The binder covered a mostly helical surface of a bacterial Rop family plasmid primer RNA-binding protein, where charged side chains surrounded a stretch of small and nonpolar ones. All structures and outcomes described here were predicted by computation, and none was measured.

Target sequence: METEDTKAKLKKLNAQATGLKMDLHDLAEDLPTGWERIREVAEKTYQAYHDLDALRKQMAEADG

Starting antibody Fv: VH: EVQLQQSGPDLVKPGASVKISCKTSGYDFTSSSIHWVKQSHGKSLEWIGGIRPGDGLTSYNQKFKDKATMTVDKSSSTGYMELRSLTSEDSAVYYCTRDDPELDDGLVLAYWGQGTLVTVSS VL: DIQMTQTTSSLSASLGDRVTITCSASQGIEFNLNWYQQKPDGTVKLLIYYTDDLHSGVPSRFSGSGSGTDYSLTISNLEPEDIATYYCQQSESYPWTFGGGTKLEIK

This is the structural model for those sequences.
């Protein structure tokens, strides 16, 4: 069972994580161009997926 | 107001190349990516790829990697796509698009050019 | 590649009708689903992004819904300017892919 607020948050986190996934992919494909951004992009991507995983676990516990 | 103005239609022969331009205005050229989309007559849309004007990073649909080359000219706020080794299967309308800089995630084809018809004939 | 399927290629409706266009993905796309309108003259506009967010200037009679693999676009109170072809598109993974389109006609 999801609240409207929780669903809206999930959507936002999914979009943010996906955008960072694409940035990470593009950076990797064009290396060595952009190597200076590796640490920044990796940290942001990690945090986005960490937050997304935490929310999904919270939602699964509420259902179960 | 965001506008994308594409170059006019091209009638070209097989084996030749064509370069389509996409002049943009109404926002900072480097704040969002330019994408290109193909539509064969009466058919669905195919994403060709995207280019980031700020750093020139590209992503290509593997289907088009040997066909299309995307470039940008920051001084004129114009994106380009060159199609090479043209065949009749390349006859289509080609759109340039841009994401919405206010969304800041790059996942949405928010603004579209008017399309450029390319016709390949013998 | 993620395949996007719009099983209805053509749809006829009357002015004022409520119309629903469906779109399904070959795998979960986590709300990363956009809807576009292509007018007969070839003009393409973004209608809805991230499943159900209306782009600026889009009339509120357009709405979106869905999750996982199954998504839909609803047009309430159909108007003449809504005659167009509607495409869904996923941005979950490269290559970004579109559905085959649903052409909406007035009967």
């Amino acid at each position: 069972m999801e609240t409207e607020d929780t669903k809206a948050k999930l959507k936002k986190l999914n979009a943010q994580a996906t955008g960072l996934k694409m940035d990470l992919h593009d950076l990797a494909e064009d290396l060595p161009t952009g190597w200076e951004r590796i640490r920044e992009v990796a940290e942001k991507t990690y945090q986005a997926y960490h937050d997304l995983d935490a929310l999904r676990k919270q939602m699964a516990e509420a259902d179960g | 107001e965001v506008q994308l103005q594409q170059s006019g239609p091209d009638l070209v022969k097989p084996g030749a190349s064509v370069k389509i331009s996409c002049k943009t205005s109404g926002y900072d050229f480097t704040s969002s990516s330019i994408h290109w989309v193909k539509q064969s007559h009466g058919k669905s849309l195919e994403w060709i790829g995207g280019i980031r004007p700020g750093d020139g990073l590209t992503s290509y649909n593997q289907k088009f990697k040997d066909k299309a080359t995307m470039t940008v000219d920051k001084s004129s706020s114009t994106g380009y796509m060159e199609l090479r080794s043209l065949t009749s299967e390349d006859s289509a309308v080609y759109y340039c698009t841009r994401d919405d800089p206010e969304l800041d995630d790059g996942l949405v084809l928010a603004y579209w050019g008017q399309g450029t018809l390319v016709t390949v004939s013998s | 590649d993620i395949q996007m399927t719009q099983t209805t290629s053509s749809l006829s409706a009357s002015l004022g009708d409520r119309v629903t266009i469906t779109c399904s993905a070959s795998q979960g796309i986590e709300f990363n689903l956009n809807w576009y309108q292509q007018k007969p003259d070839g003009t393409v506009k973004l209608l809805i992004y991230y499943t159900d967010d209306l782009h600026s200037g889009v009339p509120s009679r357009f709405s979106g819904s869905g999750s996982g693999t199954d998504y839909s676009l609803t047009i309430s109170n159909l108007e003449p300017e809504d005659i167009a072809t509607y495409y869904c598109q996923q941005s979950e993974s490269y290559p970004w892919t579109f559905g085959g389109g649903t052409k909406l006609e007035i009967k």

Residues are numbered sequentially along each chain. Binder residues carry the label VH or VL, and unlabelled residues belong to the target. At the start, VL D52 and VL D53 formed salt bridges with K11, VL E30 with R56, VL E92 with K21, and VH R52 with D23. VH L107 lay across A15, T18 and G19. Each candidate was made from the best design so far, called the parent sequence.

## Candidate 1: VH S59Y

VH S59, which grazed D26, became tyrosine. The edit seemed to diminish predicted affinity greatly. No reliable binding pose emerged, possibly because the ring was too large for the space beside D26.

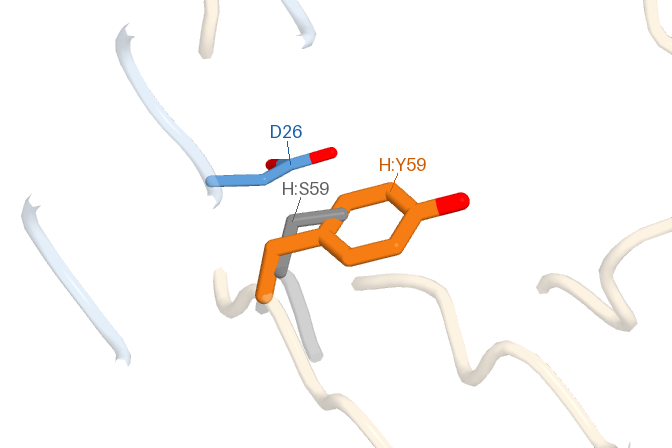
VH S59Y is shown beside D26, with the old side chain gray, the new one orange and the target residue blue. Only one of the repeated predictions is pictured each time, with dashes for its possible hydrogen bonds; the discussion ignores those that don't recur across predictions.

## Candidate 2: VH D55L

VH D55, in light contact with R37, became leucine. The binder carrying this edit outperformed the parent sequence in modelled binding, and the edit was kept. The leucine only brushed T33 and R37, but VH R52 gained a salt bridge with D26 and no longer sat close to the like-charged R37. Removing a nearby acid may have freed VH R52 to engage the target's aspartates.

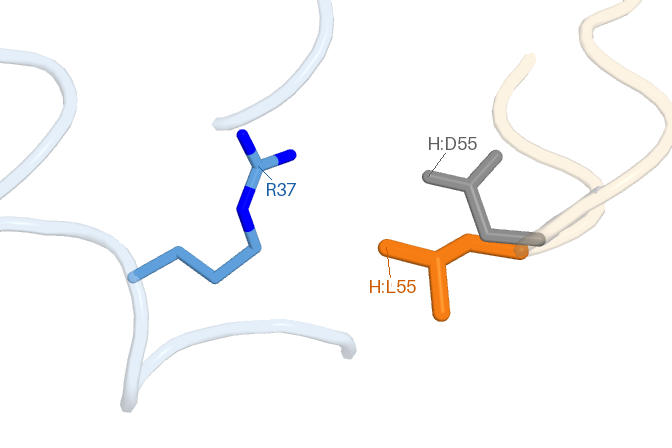
VH D55L is shown with R37.

## Candidate 3: VL N32R

VL N32, hydrogen-bonded to T18, became arginine. Set against the parent sequence, the variant was far inferior in predicted binding. It could not be placed confidently on the target. A long, charged side chain probably fitted poorly so close to the helix.

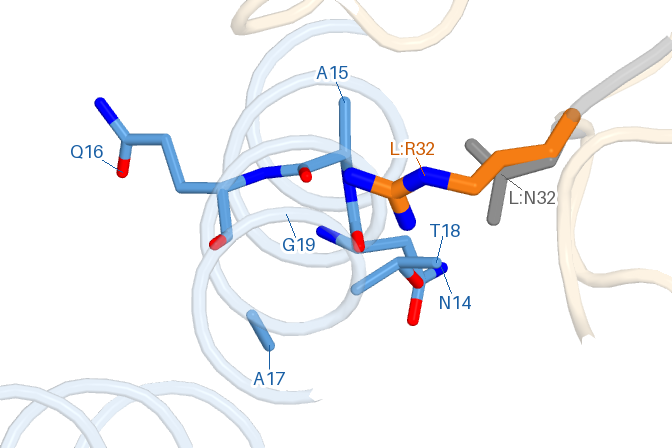
VL N32R is laid onto the earlier design's pose, with N14 through G19.

## Candidate 4: VL H55E

VL H55, which had no lasting target contact, became glutamate. This appeared to leave predicted affinity intact, and the parent sequence stayed. The glutamate also found no partner, so the position probably mattered little, although VH L57 gained contact with T33.

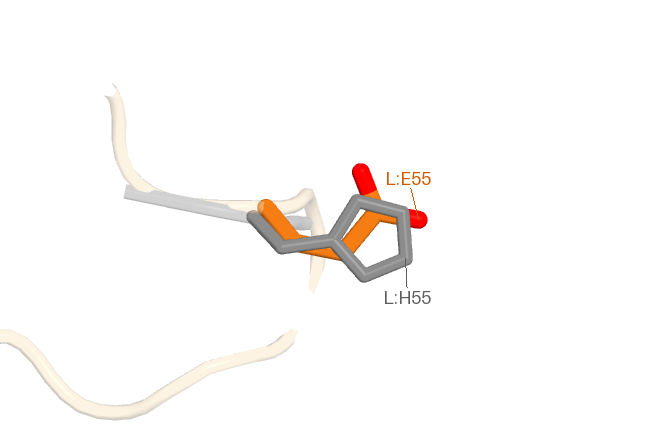
VL H55E is shown with no target residue near enough to draw.

## Candidate 5: VH D105N

VH D105, resting against A15 and Q16, became asparagine. The resulting binder fell far short of the parent sequence in computed binding. The amide hydrogen-bonded to the backbone of A15, but the earlier packing went, as did the contact between VH L107 and A15. The loop may have shifted at a cost greater than the new bond repaid.

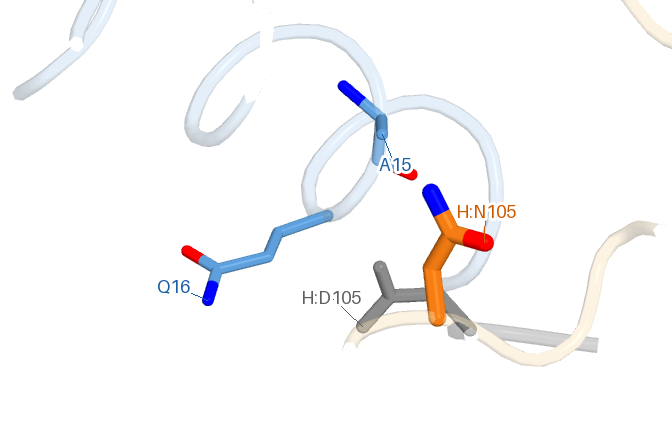
VH D105N is shown with A15 and Q16.

## Candidate 6: VH R52H

VH R52, salt-bridged to D23 and D26, became histidine. Predicted binding was inferior to that of the parent sequence. Histidine held no stable contact, though VH L57 now met D26. Shorter and mostly uncharged, histidine probably could not replace arginine between the acids.

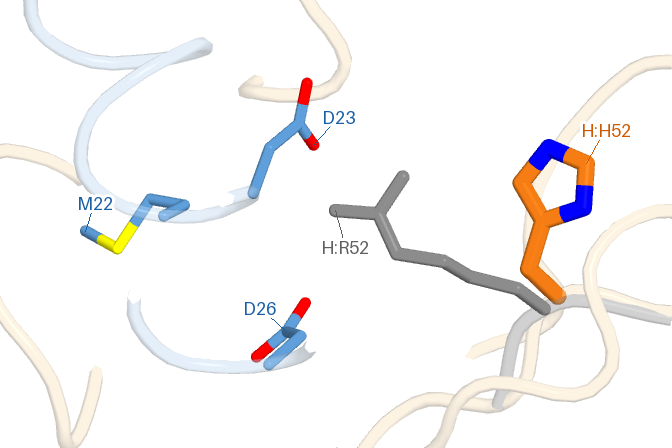
VH R52H is shown with M22, D23 and D26.

## Candidate 7: VH G54D

VH G54, without a persistent target contact, became aspartate. The edit seemed to enhance predicted affinity and was carried forward. The aspartate formed a salt bridge with R37, while VH R52 settled against D23 and D26 and VH L57 reached L27. Pairing with the target's arginine likely helped seat the whole loop.

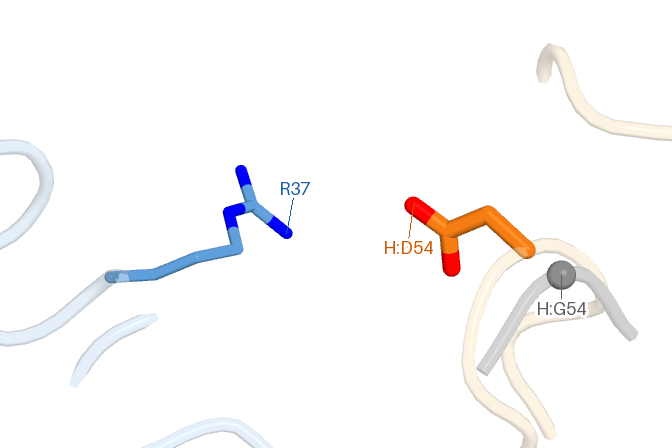
VH G54D is shown with R37.

## Candidate 8: VH L57S

VH L57, lying against L27, D30 and T33, became serine. This binder underperformed the parent sequence in modelled binding. Serine only grazed D30, the backbone hydrogen bond between VH T58 and D30 disappeared, and VL E30 lost its packing against N14. The leucine's bulk had probably helped hold its loop on the target.

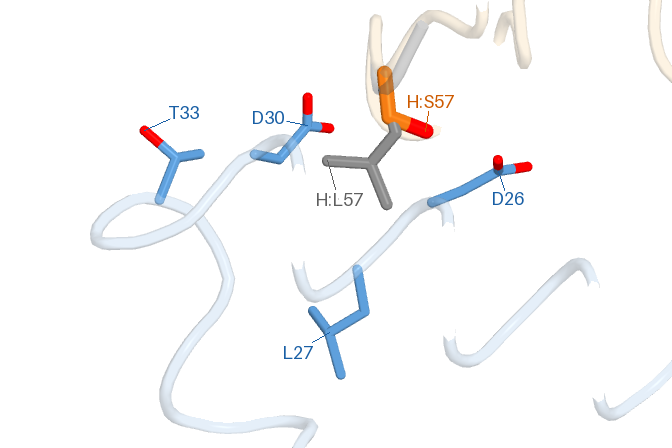
VH L57S is shown with D26, L27, D30 and T33.

## Candidate 9: VH T58Q

VH T58, hydrogen-bonded to D30 through both backbone and side chain, became glutamine. Compared with the parent sequence, its computed binding was weaker. Only the backbone bond survived, and D26 lost its packing with VH R52 and a hydrogen bond with VH S59. The short reach of threonine's hydroxyl apparently suited D30 better.

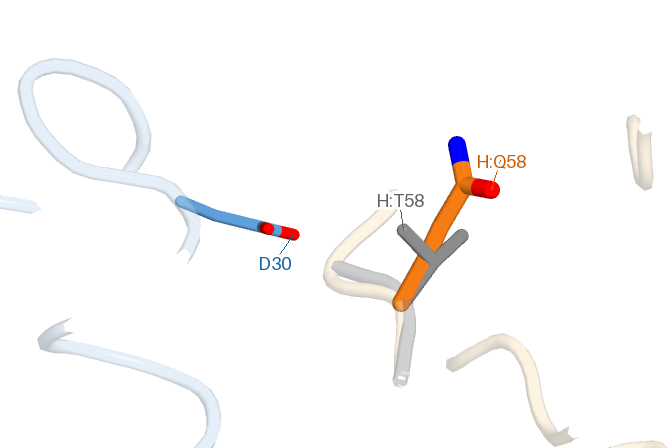
VH T58Q is shown with D30.

## Candidate 10: VH L57Q

VH L57, in contact with L27, D30 and T33, became glutamine. The edit appeared to lower predicted affinity. Glutamine still met L27 and D30 but lost T33. Together with the serine result, this suggested that the site favored a nonpolar, branched side chain as well as sufficient size.

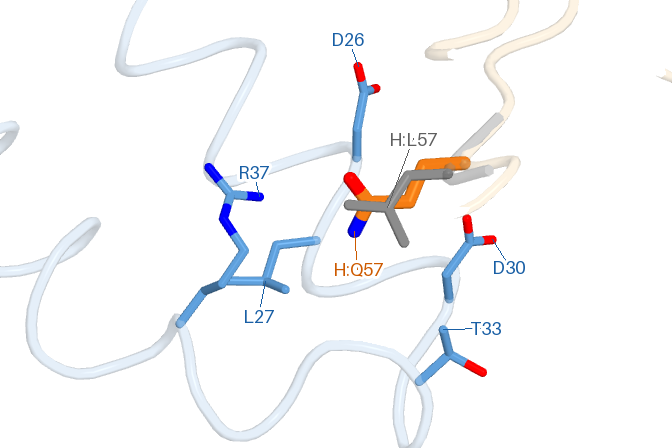
VH L57Q is shown with D26, L27, D30, T33 and R37.

## Candidate 11: VL Y94S

VL Y94, which leaned on M22 and H25 and both touched and hydrogen-bonded to D26, became serine. This binder trailed the parent sequence by a wide margin in predicted binding. Serine kept none of those contacts, and VH R52 lost its packing against D23 and D26 and its salt bridge to D26. The tyrosine likely both covered the helix and supported the neighboring VH contacts.

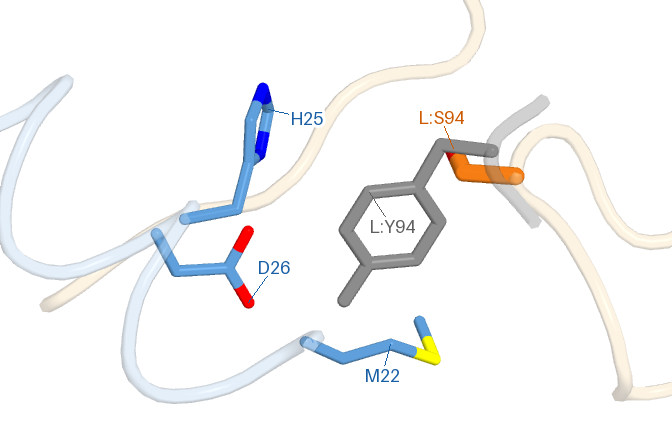
VL Y94S is shown with M22, H25 and D26.

## Candidate 12: VL N32L

VL N32, with its hydrogen bond to T18, became leucine. Set against the parent sequence, the variant was superior in modelled binding, and the edit was kept. Leucine nestled against A15 and T18, although VH S59 lost its hydrogen bond to D26. The methyl groups of alanine and threonine probably suited a moderate nonpolar side chain better than either an amide or a long, charged arginine.

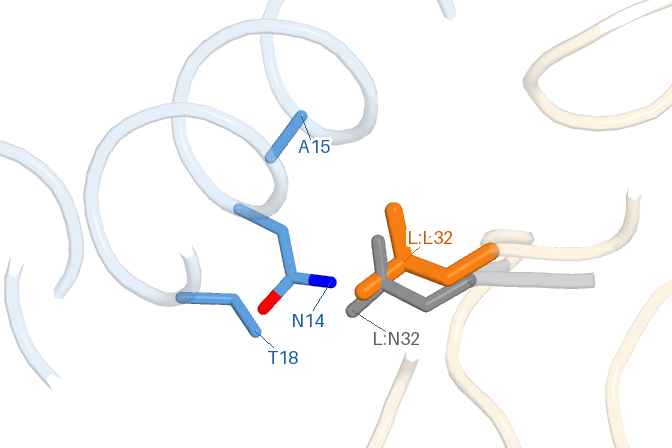
VL N32L is shown with N14, A15 and T18.

## Candidate 13: VL S91A

VL S91, which brushed T18 and M22, became alanine. Predicted affinity seemed essentially unchanged, and the edit was not kept. Alanine made the same faint contacts, suggesting that the hydroxyl contributed little.

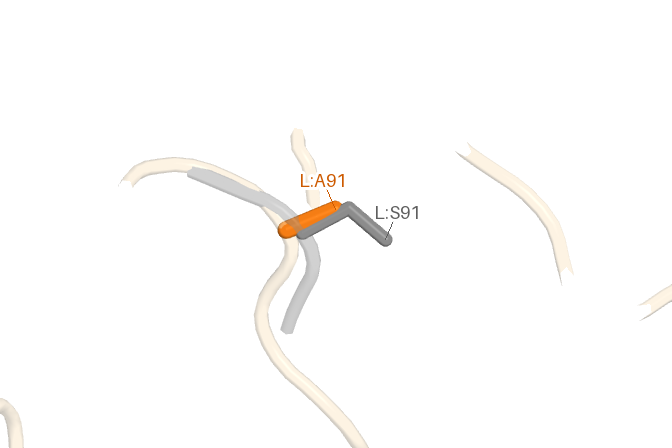
VL S91A is shown with no target residue close enough to draw.

## Candidate 14: VL W96Q

VL W96, only lightly touching M22, became glutamine. The binder with this edit underperformed the parent sequence in computed binding. Glutamine had no lasting target contact, and packing was lost between VH R52 and D26 and between VH D105 and both A15 and Q16. The tryptophan may have braced the VH loops from within the Fv.

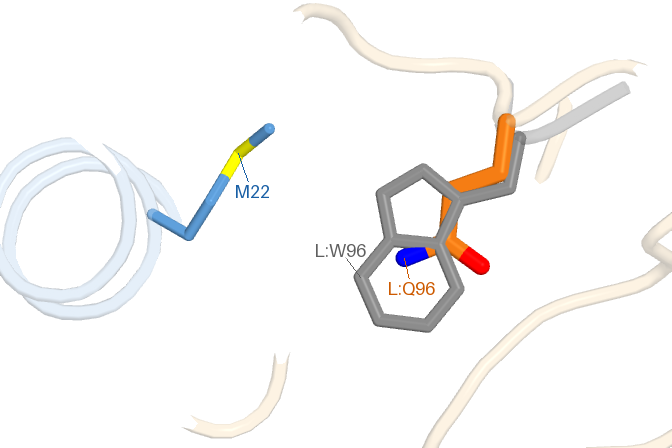
VL W96Q is shown with M22.

## Candidate 15: VL E30N

VL E30, which had a salt bridge with R56 plus packing and a backbone hydrogen bond with N14, became asparagine. Predicted binding was indistinguishable from that of the parent sequence, which was retained. Only the backbone bond remained. The salt bridge may have been worth little, as is common for ion pairs exposed to water.

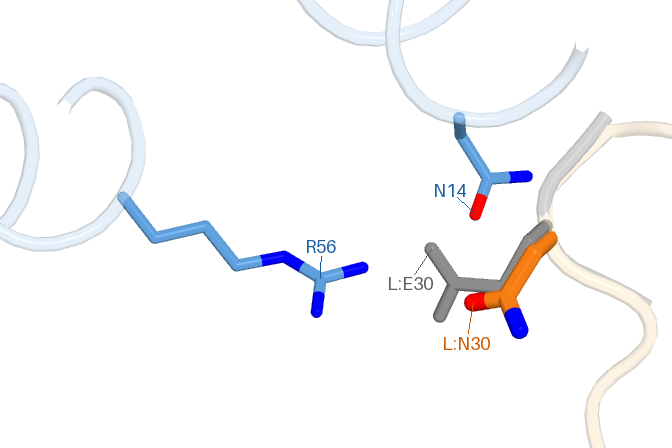
VL E30N is shown with N14 and R56.

## Candidate 16: VL S93T

VL S93, in glancing contact with M22, became threonine. This seemed to leave predicted affinity intact and was not carried forward. The contact stayed marginal, so the added methyl group probably found little to cover.

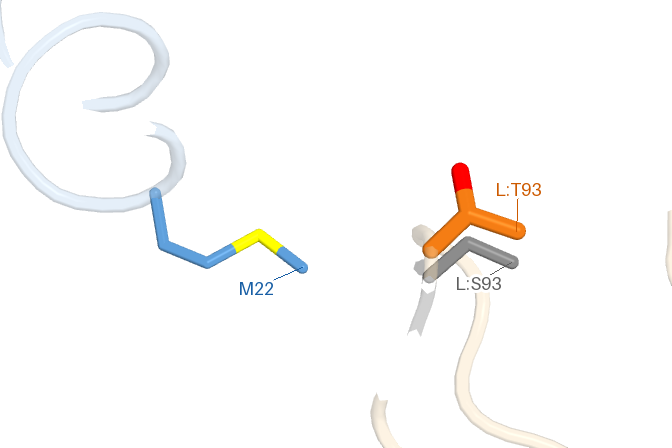
VL S93T is shown with M22.

## Candidate 17: VL S91T

VL S91, at the fringe of T18 and M22, became threonine. This binder matched the parent sequence in modelled binding and did not replace it. The same light contacts persisted, as with alanine, suggesting that the position tolerated various small side chains.

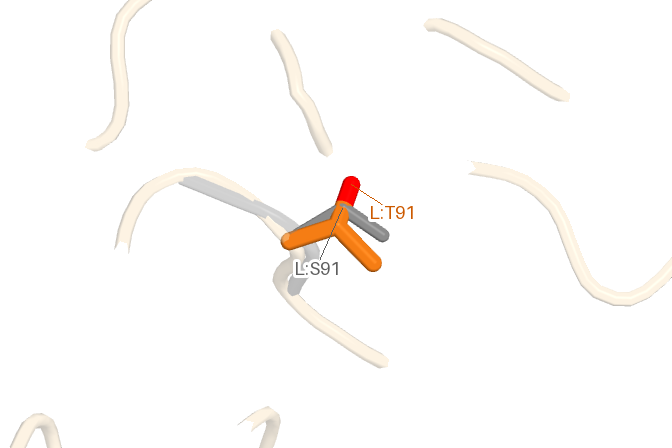
VL S91T is shown with no target residue within drawing distance.

## What the predictions favored

The best design overall was: VH: EVQLQQSGPDLVKPGASVKISCKTSGYDFTSSSIHWVKQSHGKSLEWIGGIRPDLGLTSYNQKFKDKATMTVDKSSSTGYMELRSLTSEDSAVYYCTRDDPELDDGLVLAYWGQGTLVTVSS VL: DIQMTQTTSSLSASLGDRVTITCSASQGIEFLLNWYQQKPDGTVKLLIYYTDDLHSGVPSRFSGSGSGTDYSLTISNLEPEDIATYYCQQSESYPWTFGGGTKLEIK

It carried VH G54D, VH D55L and VL N32L. Its predicted binding was far better than that of the start, and its interface was modelled with confidence.

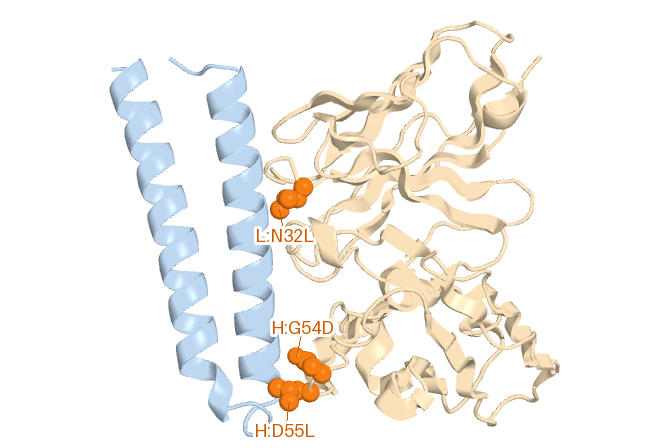
The final complex is shown with the target pale blue, the binder pale orange and the side chains that differ from the start as orange spheres.

On the VH side, the predictions favored matched charges: arginine at VH 52 for D23 and D26, and aspartate at VH 54 for R37. Placement mattered, since leucine did better than aspartate next door at VH 55. They also favored leucine at VH 57 against L27, D30 and T33, and threonine at VH 58 to bond with D30.

Along the helix, they favored leucine at VL 32 over A15 and T18, aspartate at VH 105 against A15 and Q16, and tyrosine at VL 94 across M22, H25 and D26, with tryptophan at VL 96 as a likely support. VH L107 and the VL acids facing K11 and K21 remained in the interface but were never edited. VL positions 30, 55, 91 and 93 tolerated the edits tried.

The changes to avoid, by these predictions, were a large ring at VH 59, a long charged side chain at VL 32, an amide at VH 58 or VH 105, histidine at VH 52, and polar replacements for the bulky side chains at VH 57, VL 94 and VL 96.